Side-chain substitutions in a minibinder against FliW

The surface that the minibinder covered on the flagellar assembly protein FliW, from Gemmatimonas sp., consisted of strands bearing aromatic and polar side chains, bordered by loops that offered prolines, leucines, charged groups and exposed backbone. Every structure and outcome described here came from computation, and no affinity was measured.

Target sequence: MNSIAMDAVSAHAVPDDVAIDVQFPMPLWGIPHARTYALRPASREGVWWLQSHEEPVTTFVLADPFVVEPSYAIDLGEKEKASLRATSADDVIALVILTLPAGPVQPVTGNFRAPVVINLRAGLGLQVVNRDESQHLTRPVSLGAYPLRHDGMAAPATDG

Starting binder sequence: MPASANRPGTRETVVAFLADFLPDPGDRPSERDIRLIANMYEMSEERIREIVREYIEEQERAAR

This is the structural model for those sequences.
């Protein structure tokens, strides 16, 4: 059993060099070839890298929507909770997939309508539809709003 | 509405991302960020480091 047991209270306690394996019982939308991913923190708190183990290697950047919208919430149905092996909201985090700029003046945007929900302790993920119709598929996200990690906190020393 | 994951990058698209990811003078990415940005844009890590260095130099110059 190679699951990583994580305290559901804080994903921020994950060391920067530790990858968390996440399995998706249903593939992420549009990526039918990949079911298993490595989740790694980025140098901004609340920003994550998600990279498939399967070929072709597919990399997403994800952001914690609560950082820029404290009222952000999702409701999980019973089937979704079962798929995630989640019994309460404290068992999961929600992250939104970011779309990178396609040109010099285009913003980074996030899909706040269809977050990726992850049970870090169980290593399970599921993309769900947020029933709140005010949440947008292409909402601009300022990554500068996410605090930059200080070198001496959770990241190993880098070779310059 | 399929997620757009990897895409071939150019200096311009990488810089557009960096402008959002590293908006302040003095911001620096980790080595992990460089590696994942390189994978995401299908570019070498060496090329991404070069673009980041040039971007940071421009940011510092403009902040003077």
């Amino acid at each position: 059993m190679n699951s990583i047991a994580m305290d559901a209270v804080s994903a921020h306690a994950v060391p920067d060099d530790v990858a968390i394996d996440v399995q998706f019982p249903m593939p992420l939308w549009g990526i039918p070839h990949a079911r298993t991913y490595a989740l790694r923190p980025a140098s901004r708190e609340g920003v994550w890298w998600l990279q498939s183990h399967e070929e072709p290697v597919t990399t997403f950047v994800l952001a914690d929507p609560f950082v820029v919208e404290p009222s952000y919430a999702i409701d999980l149905g019973e089937k979704e909770k079962a798929s995630l092996r989640a019994t309460s909201a404290d068992d999961v985090i929600a992250l939104v997939i970011l779309t990178l700029p396609a040109g010099p003046v285009q913003p980074v945007t996030g899909n706040f309508r269809a977050p990726v929900v992850i049970n870090l302790r169980a290593g399970l993920g599921l993309q769900v539809v947020n029933r709140d119709e005010s949440q947008h598929l292409t909402r601009p996200v300022s990554l500068g709003a996410y605090p930059l990690r200080h070198d001496g906190m959770a990241a190993p020393a880098t070779d310059g | 509405m399929p997620a757009s994951a990897n895409r071939p990058g150019t200096r311009e698209t990488v810089v557009a991302f960096l402008a959002d990811f590293l908006p302040d003078p003095g911001d620096r990415p980790s080595e992990r960020d460089i590696r994942l940005i390189a994978n995401m844009y299908e570019m070498s890590e060496e090329r991404i480091r070069e673009i980041v260095r040039e971007y940071i130099e421009e940011q510092e110059r403009a902040a003077r």

The binder's N-terminal loop ran beside target residues Val57 to Phe60. Its first helix lay against the target loops around Pro101 and Leu143, a connecting loop passed target Arg44, and its second helix crossed target Trp49. Each variant was made from and compared with the parent, the best design up to that point.

1. S4G removed the side chain of binder Ser4, an N-terminal loop residue with no steady hold on FliW. The variant scored level with the parent and was not kept. Glycine only brushed the target strands around Phe60 and Leu98, while binder Pro2 gained contact with target Gly30 and Ile31. The serine side chain seemed dispensable.

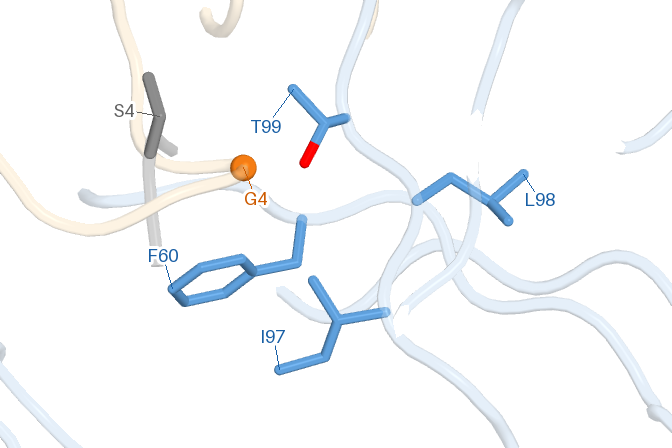
S4G, with the old side chain in gray, the new residue in orange, and target Phe60, Ile97, Leu98 and Thr99 in blue. Only one of the repeated predictions is pictured each time, with dashes for its possible hydrogen bonds; the description keeps to bonds found in a majority of the models.

2. D20S shortened binder Asp20 in the first helix, which lay against target Val108, Ser142 and Leu143 and hydrogen-bonded to the backbone of Leu143 and Gly144. This variant scored above the parent and replaced it. Serine kept both hydrogen bonds and the Val108 contact. A small neutral group probably suited this loop because it avoided the cost of partly burying a charge.

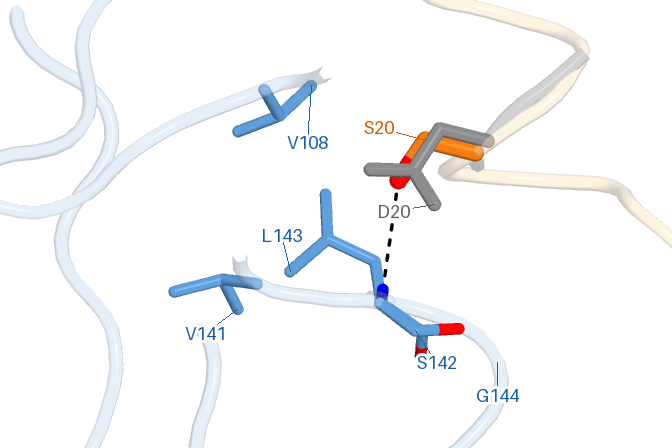
D20S beside target Val108, Ser142, Leu143 and Gly144.

3. F21Y added a hydroxyl to binder Phe21, whose ring reached from the first helix to target Ala42, Arg44 and Leu143. It scored below the parent. Tyrosine hydrogen-bonded to the backbone of target Ser43 but left Ala42, and binder Phe17 and Arg32 lost touch with target Trp49. The new bond apparently did not repay the disturbed packing.

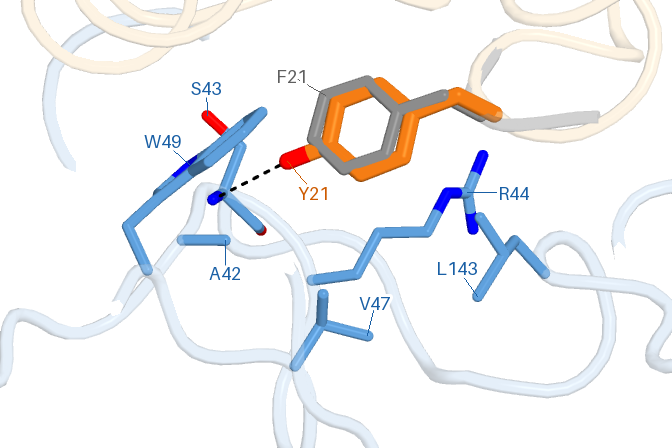
F21Y among target Ala42, Ser43, Arg44, Trp49 and Leu143.

4. S4K and D27H altered two binder loops. Ser4 now rested on target Phe60, while Asp27 formed a salt bridge with target Arg44 and touched Leu148. The pair scored far below the parent. Lysine met target Thr99, and histidine kept Leu148 without the salt bridge. The missing charge pair was a plausible cause, although neither substitution was tested alone.

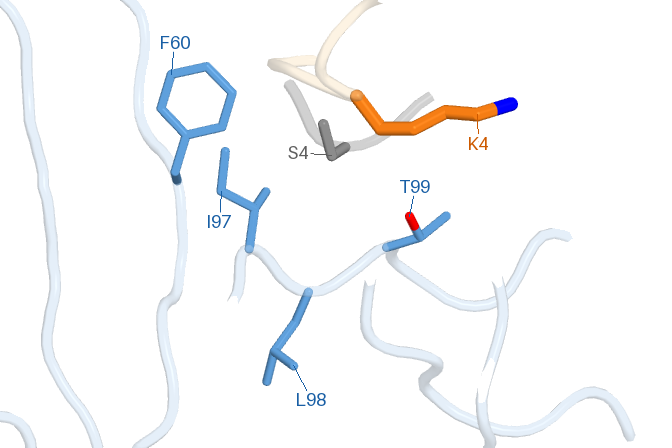
S4K near target Phe60, Ile97, Leu98 and Thr99.

5. F17V and N39M changed one residue in each helix. Binder Phe17 had spanned target Trp49, Leu100, Pro101 and Leu143, and binder Asn39 had hydrogen-bonded to target Thr59. The score fell far below the parent's. On the target, valine reached only Pro101, and methionine lay against Gln51 with no bond to Thr59. Either the reduced hydrophobic cover or the lost hydrogen bond could have been responsible.

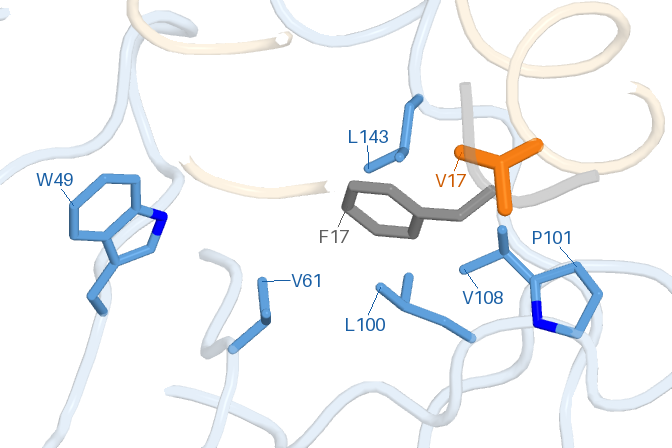
F17V facing target Trp49, Leu100, Pro101 and Leu143.

6. A16Y and F17M replaced neighbors in the first helix: Ala16, which sat against target Pro101 and Pro104, and the broadly engaged Phe17. Together they scored far below the parent. Tyrosine spread along target Pro101 to Pro104, but methionine held only target Leu100, and binder Ser20 lost its hydrogen bonds. Extra contact on one loop seemingly could not offset the losses nearby.

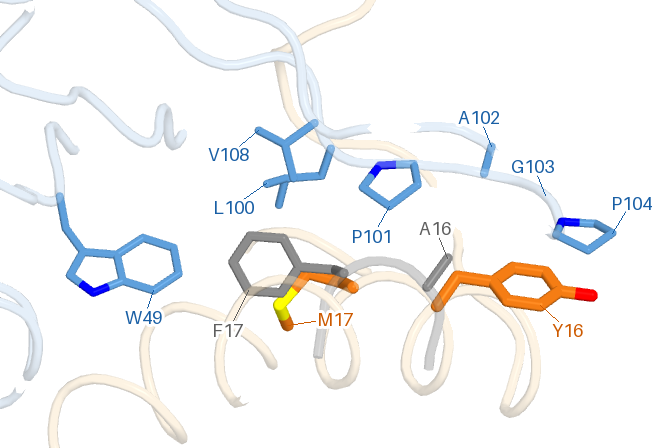
A16Y and F17M with target Trp49, Leu100 to Pro104, and Val108.

7. D27W put a bulky aromatic group in place of binder Asp27, the charged partner of target Arg44. This single substitution scored far below the parent. Tryptophan still touched target Leu148, but the salt bridge disappeared, as did the contacts of binder Ser20 and Pro23 with target Gly144. The carboxylate probably helped seat the connecting loop, an interpretation also consistent with the histidine variant.

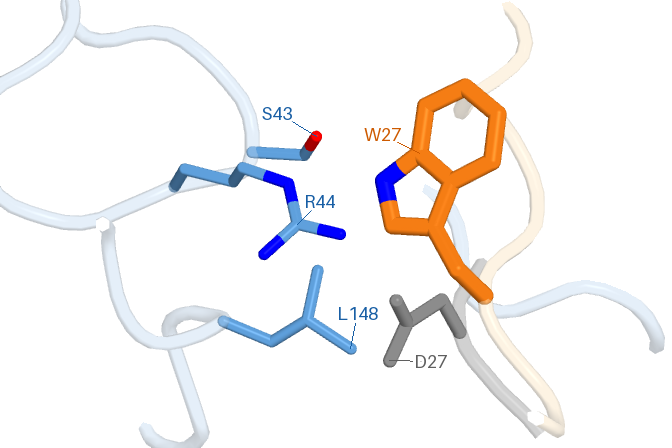
D27W next to target Ser43, Arg44 and Leu148.

8. F21E introduced an acid where binder Phe21 had nestled among target Ala42, Arg44 and Leu143. The variant scored far below the parent. No reliable bound arrangement was predicted, so new contacts could not be assigned. Despite the nearby arginine, this site appeared to call for a nonpolar ring.

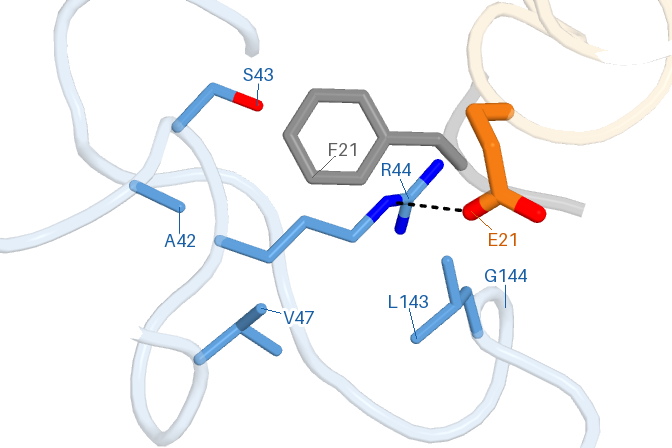
F21E with target Ala42, Arg44, Val47 and Leu143.

9. N6L and P23D modified two binder loops. Asn6 had hydrogen-bonded to the backbone of target Val57 and Thr59, and Pro23 had touched target Gly144. Their combination scored far below the parent. Aspartate stayed on Gly144, whereas leucine, whose side chain cannot hydrogen-bond, moved to target Ala102. Release of the N-terminal loop from its usual site was a likely cost, though the added charge may also have mattered.

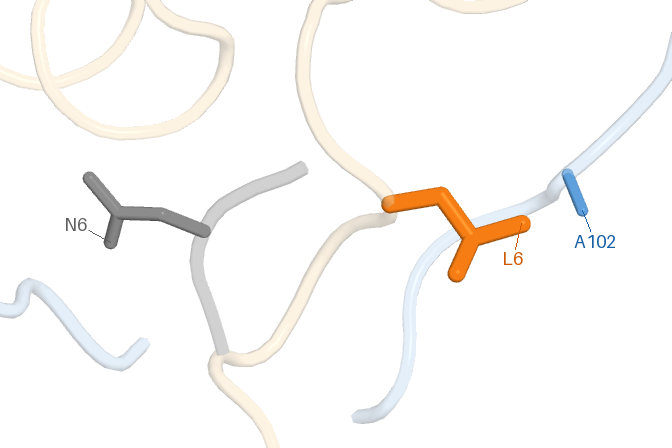
N6L near target Ala102, with the old binder laid onto the new pose.

10. T13G and D33T were made together. Binder Thr13, in the first helix, had grazed target Pro101 to Gly103, while binder Asp33, in the second, had hydrogen-bonded to target Ser43 and Trp49. The result scored far below the parent. The new threonine touched Trp49 without those bonds, glycine still grazed its loop, and the binder shifted. Lost polar anchoring, a helix loosened by glycine, or both could explain the drop.

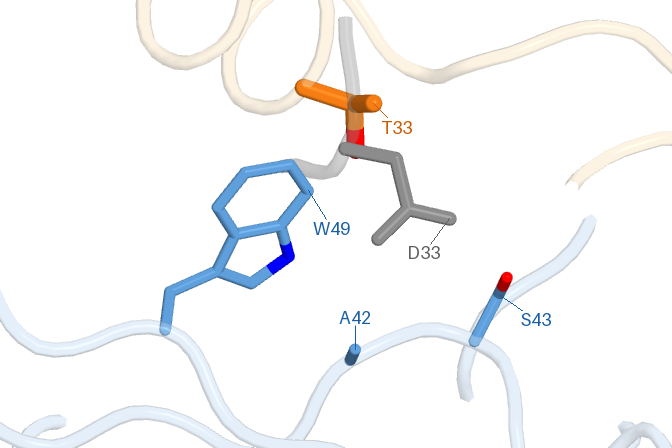
D33T beside target Ala42, Ser43 and Trp49.

11. P2S and Y41F replaced binder Pro2, which lay on target Gly30 and Ile31, and binder Tyr41, which met target Leu100 from the second helix. The score was essentially unchanged, and the parent was retained. Serine only skimmed Gly30, while phenylalanine preserved the Leu100 contact. Neither the proline's packing nor the tyrosine's hydroxyl seemed essential.

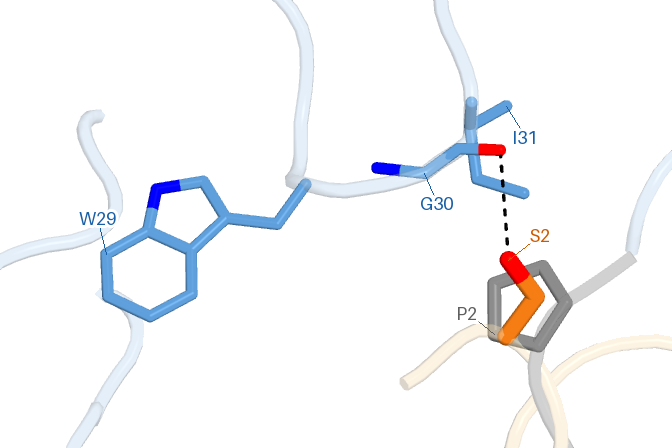
P2S near target Trp29, Gly30 and Ile31.

12. R28G removed a side chain from the binder's connecting loop that had made only glancing contact with target Ser43 and Leu148. It scored far below the parent. Glycine found no steady partner, and binder Arg32 and Leu36 lost contact with target Trp49 and Thr59, respectively. The arginine's own contacts did not explain so large a drop; glycine may have made the loop too flexible.

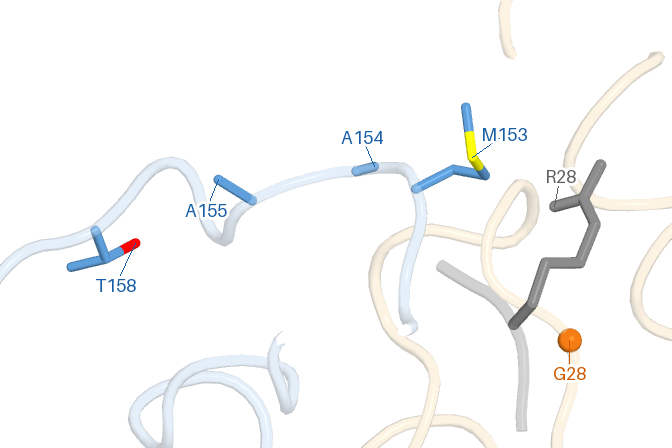
R28G with target Met153, Ala154, Ala155 and Thr158.

13. F17A and R28G combined the same loop substitution with removal of the binder ring that spanned target Trp49, Leu100, Pro101 and Leu143. The variant scored far below the parent and could not be placed reliably on FliW. Alanine presumably left a hydrophobic gap, but R28G had been very costly alone, so the share due to F17A was unclear.

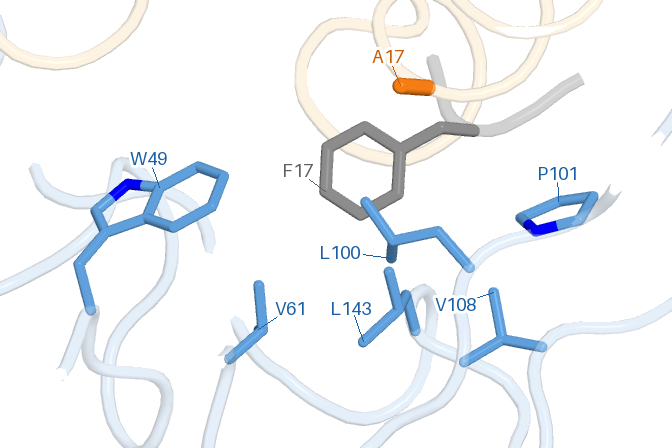
F17A with target Trp49, Leu100, Pro101 and Leu143.

14. I37M and M40H altered the second helix, where binder Ile37 touched target Trp49 and binder Met40 touched target Trp49, Thr59 and Leu100. Scoring above the parent, this variant became the new one, with D20S carried along. Binder Met37 kept Trp49, while His40 stayed against Thr59 and Leu100 and added a hydrogen bond to the Thr59 backbone. That bond may have fixed the helix more precisely, but the two substitutions were not separated.

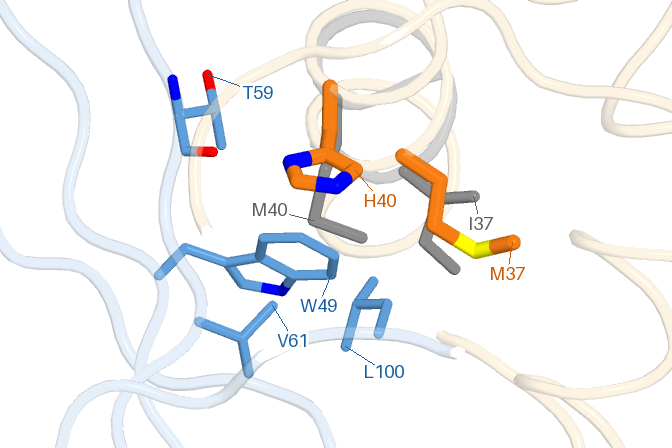
M40H and I37M against target Trp49, Thr59, Val61 and Leu100.

15. S30T added a methyl group to binder Ser30, a connecting-loop residue in faint contact with target Ser43. The variant scored on a par with the parent and was set aside. Threonine merely brushed target Ser43 and Asp151, suggesting a position too peripheral for so small a change to matter.

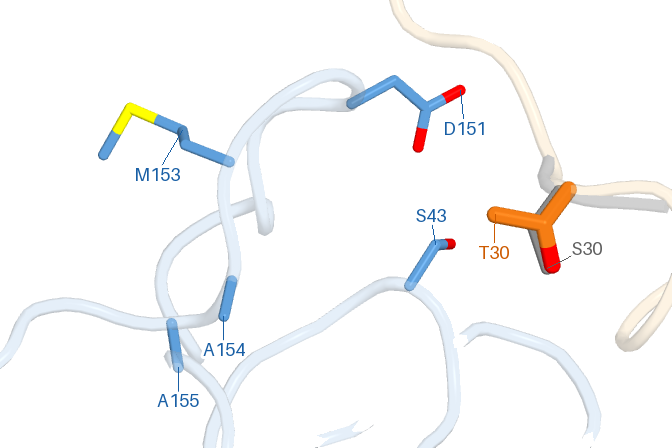
S30T near target Ser43, Asp151 and Met153.

16. P23A exchanged binder Pro23, which rested on target Gly144, for alanine. It scored about the same as the parent, which stayed in place. Alanine made only light contact with target Arg44 and Gly144, so the proline ring apparently contributed little in this part of the connecting loop.

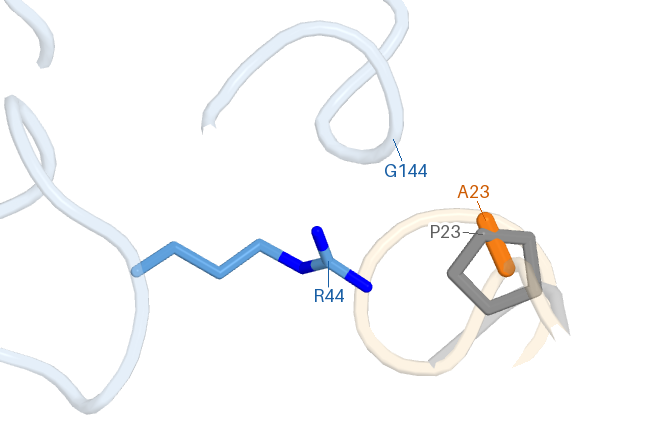
P23A beside target Arg44 and Gly144.

17. L22Y and R32A changed binder Leu22, a loop residue that grazed target Arg44, and binder Arg32, which reached from the second helix to hydrogen-bond with the backbone of target Asp16 and Pro41. The pair scored far below the parent. Tyrosine bonded to target Ser43, but alanine retained only a slight contact with target Arg40. The binder arginine's bonds may have outweighed any repulsion from Arg40, although the bulkier tyrosine could also have done harm.

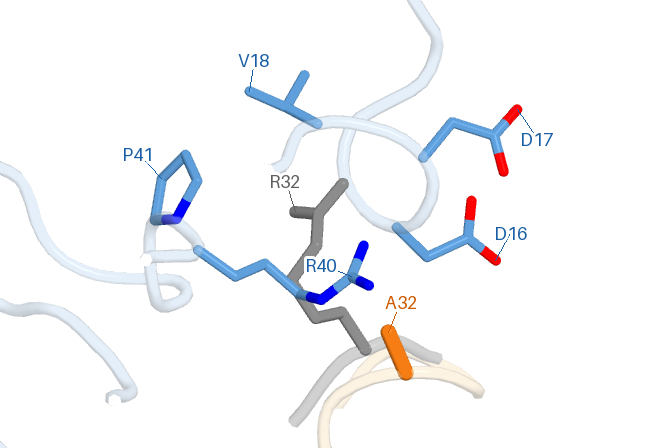
R32A with target Asp16, Asp17, Arg40 and Pro41.

The best design was variant 14, carrying D20S, I37M and M40H. It scored far above the starting design, and its interface was predicted with confidence.

Final binder sequence: MPASANRPGTRETVVAFLASFLPDPGDRPSERDIRLMANHYEMSEERIREIVREYIEEQERAAR

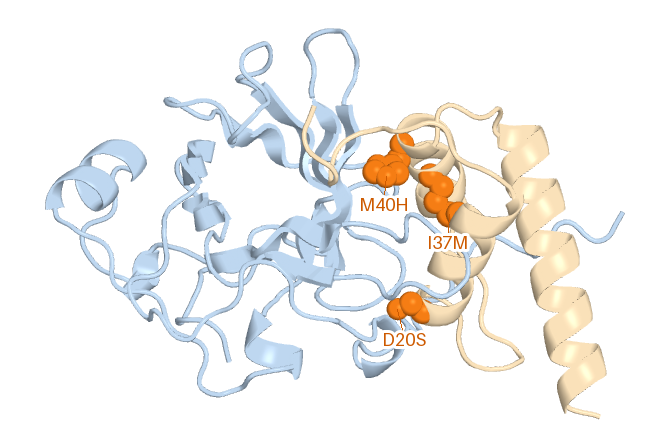
The final complex, with FliW in pale blue, the binder in pale orange, and side chains that differ from the start as orange spheres.

The predictions favored a hydrophobic center, with binder Phe17 and Phe21 covering target Leu100, Leu143 and Ala42, and binder Leu36 and Met37 lying on target Trp49. Around it they favored polar binder residues that engaged the target's backbone: a small neutral serine at position 20 and, in company with Met37, histidine at 40. Aspartate was preferred at binder position 27, opposite target Arg44. The hydrogen bonds of binder Asn6, Arg32, Asp33 and Asn39 also appeared worth keeping, although that evidence, like that for Phe17, came only from paired substitutions.

Binder positions 2, 4, 23, 30 and 41 tolerated modest changes. The predictions disfavored a hydroxyl or an acid at 21, an aromatic residue in place of the acid at 27, glycine at 28, and variants lacking the ring at 17. Even residues with little direct contact could matter, and new contacts often failed to compensate when established packing or hydrogen bonds were lost.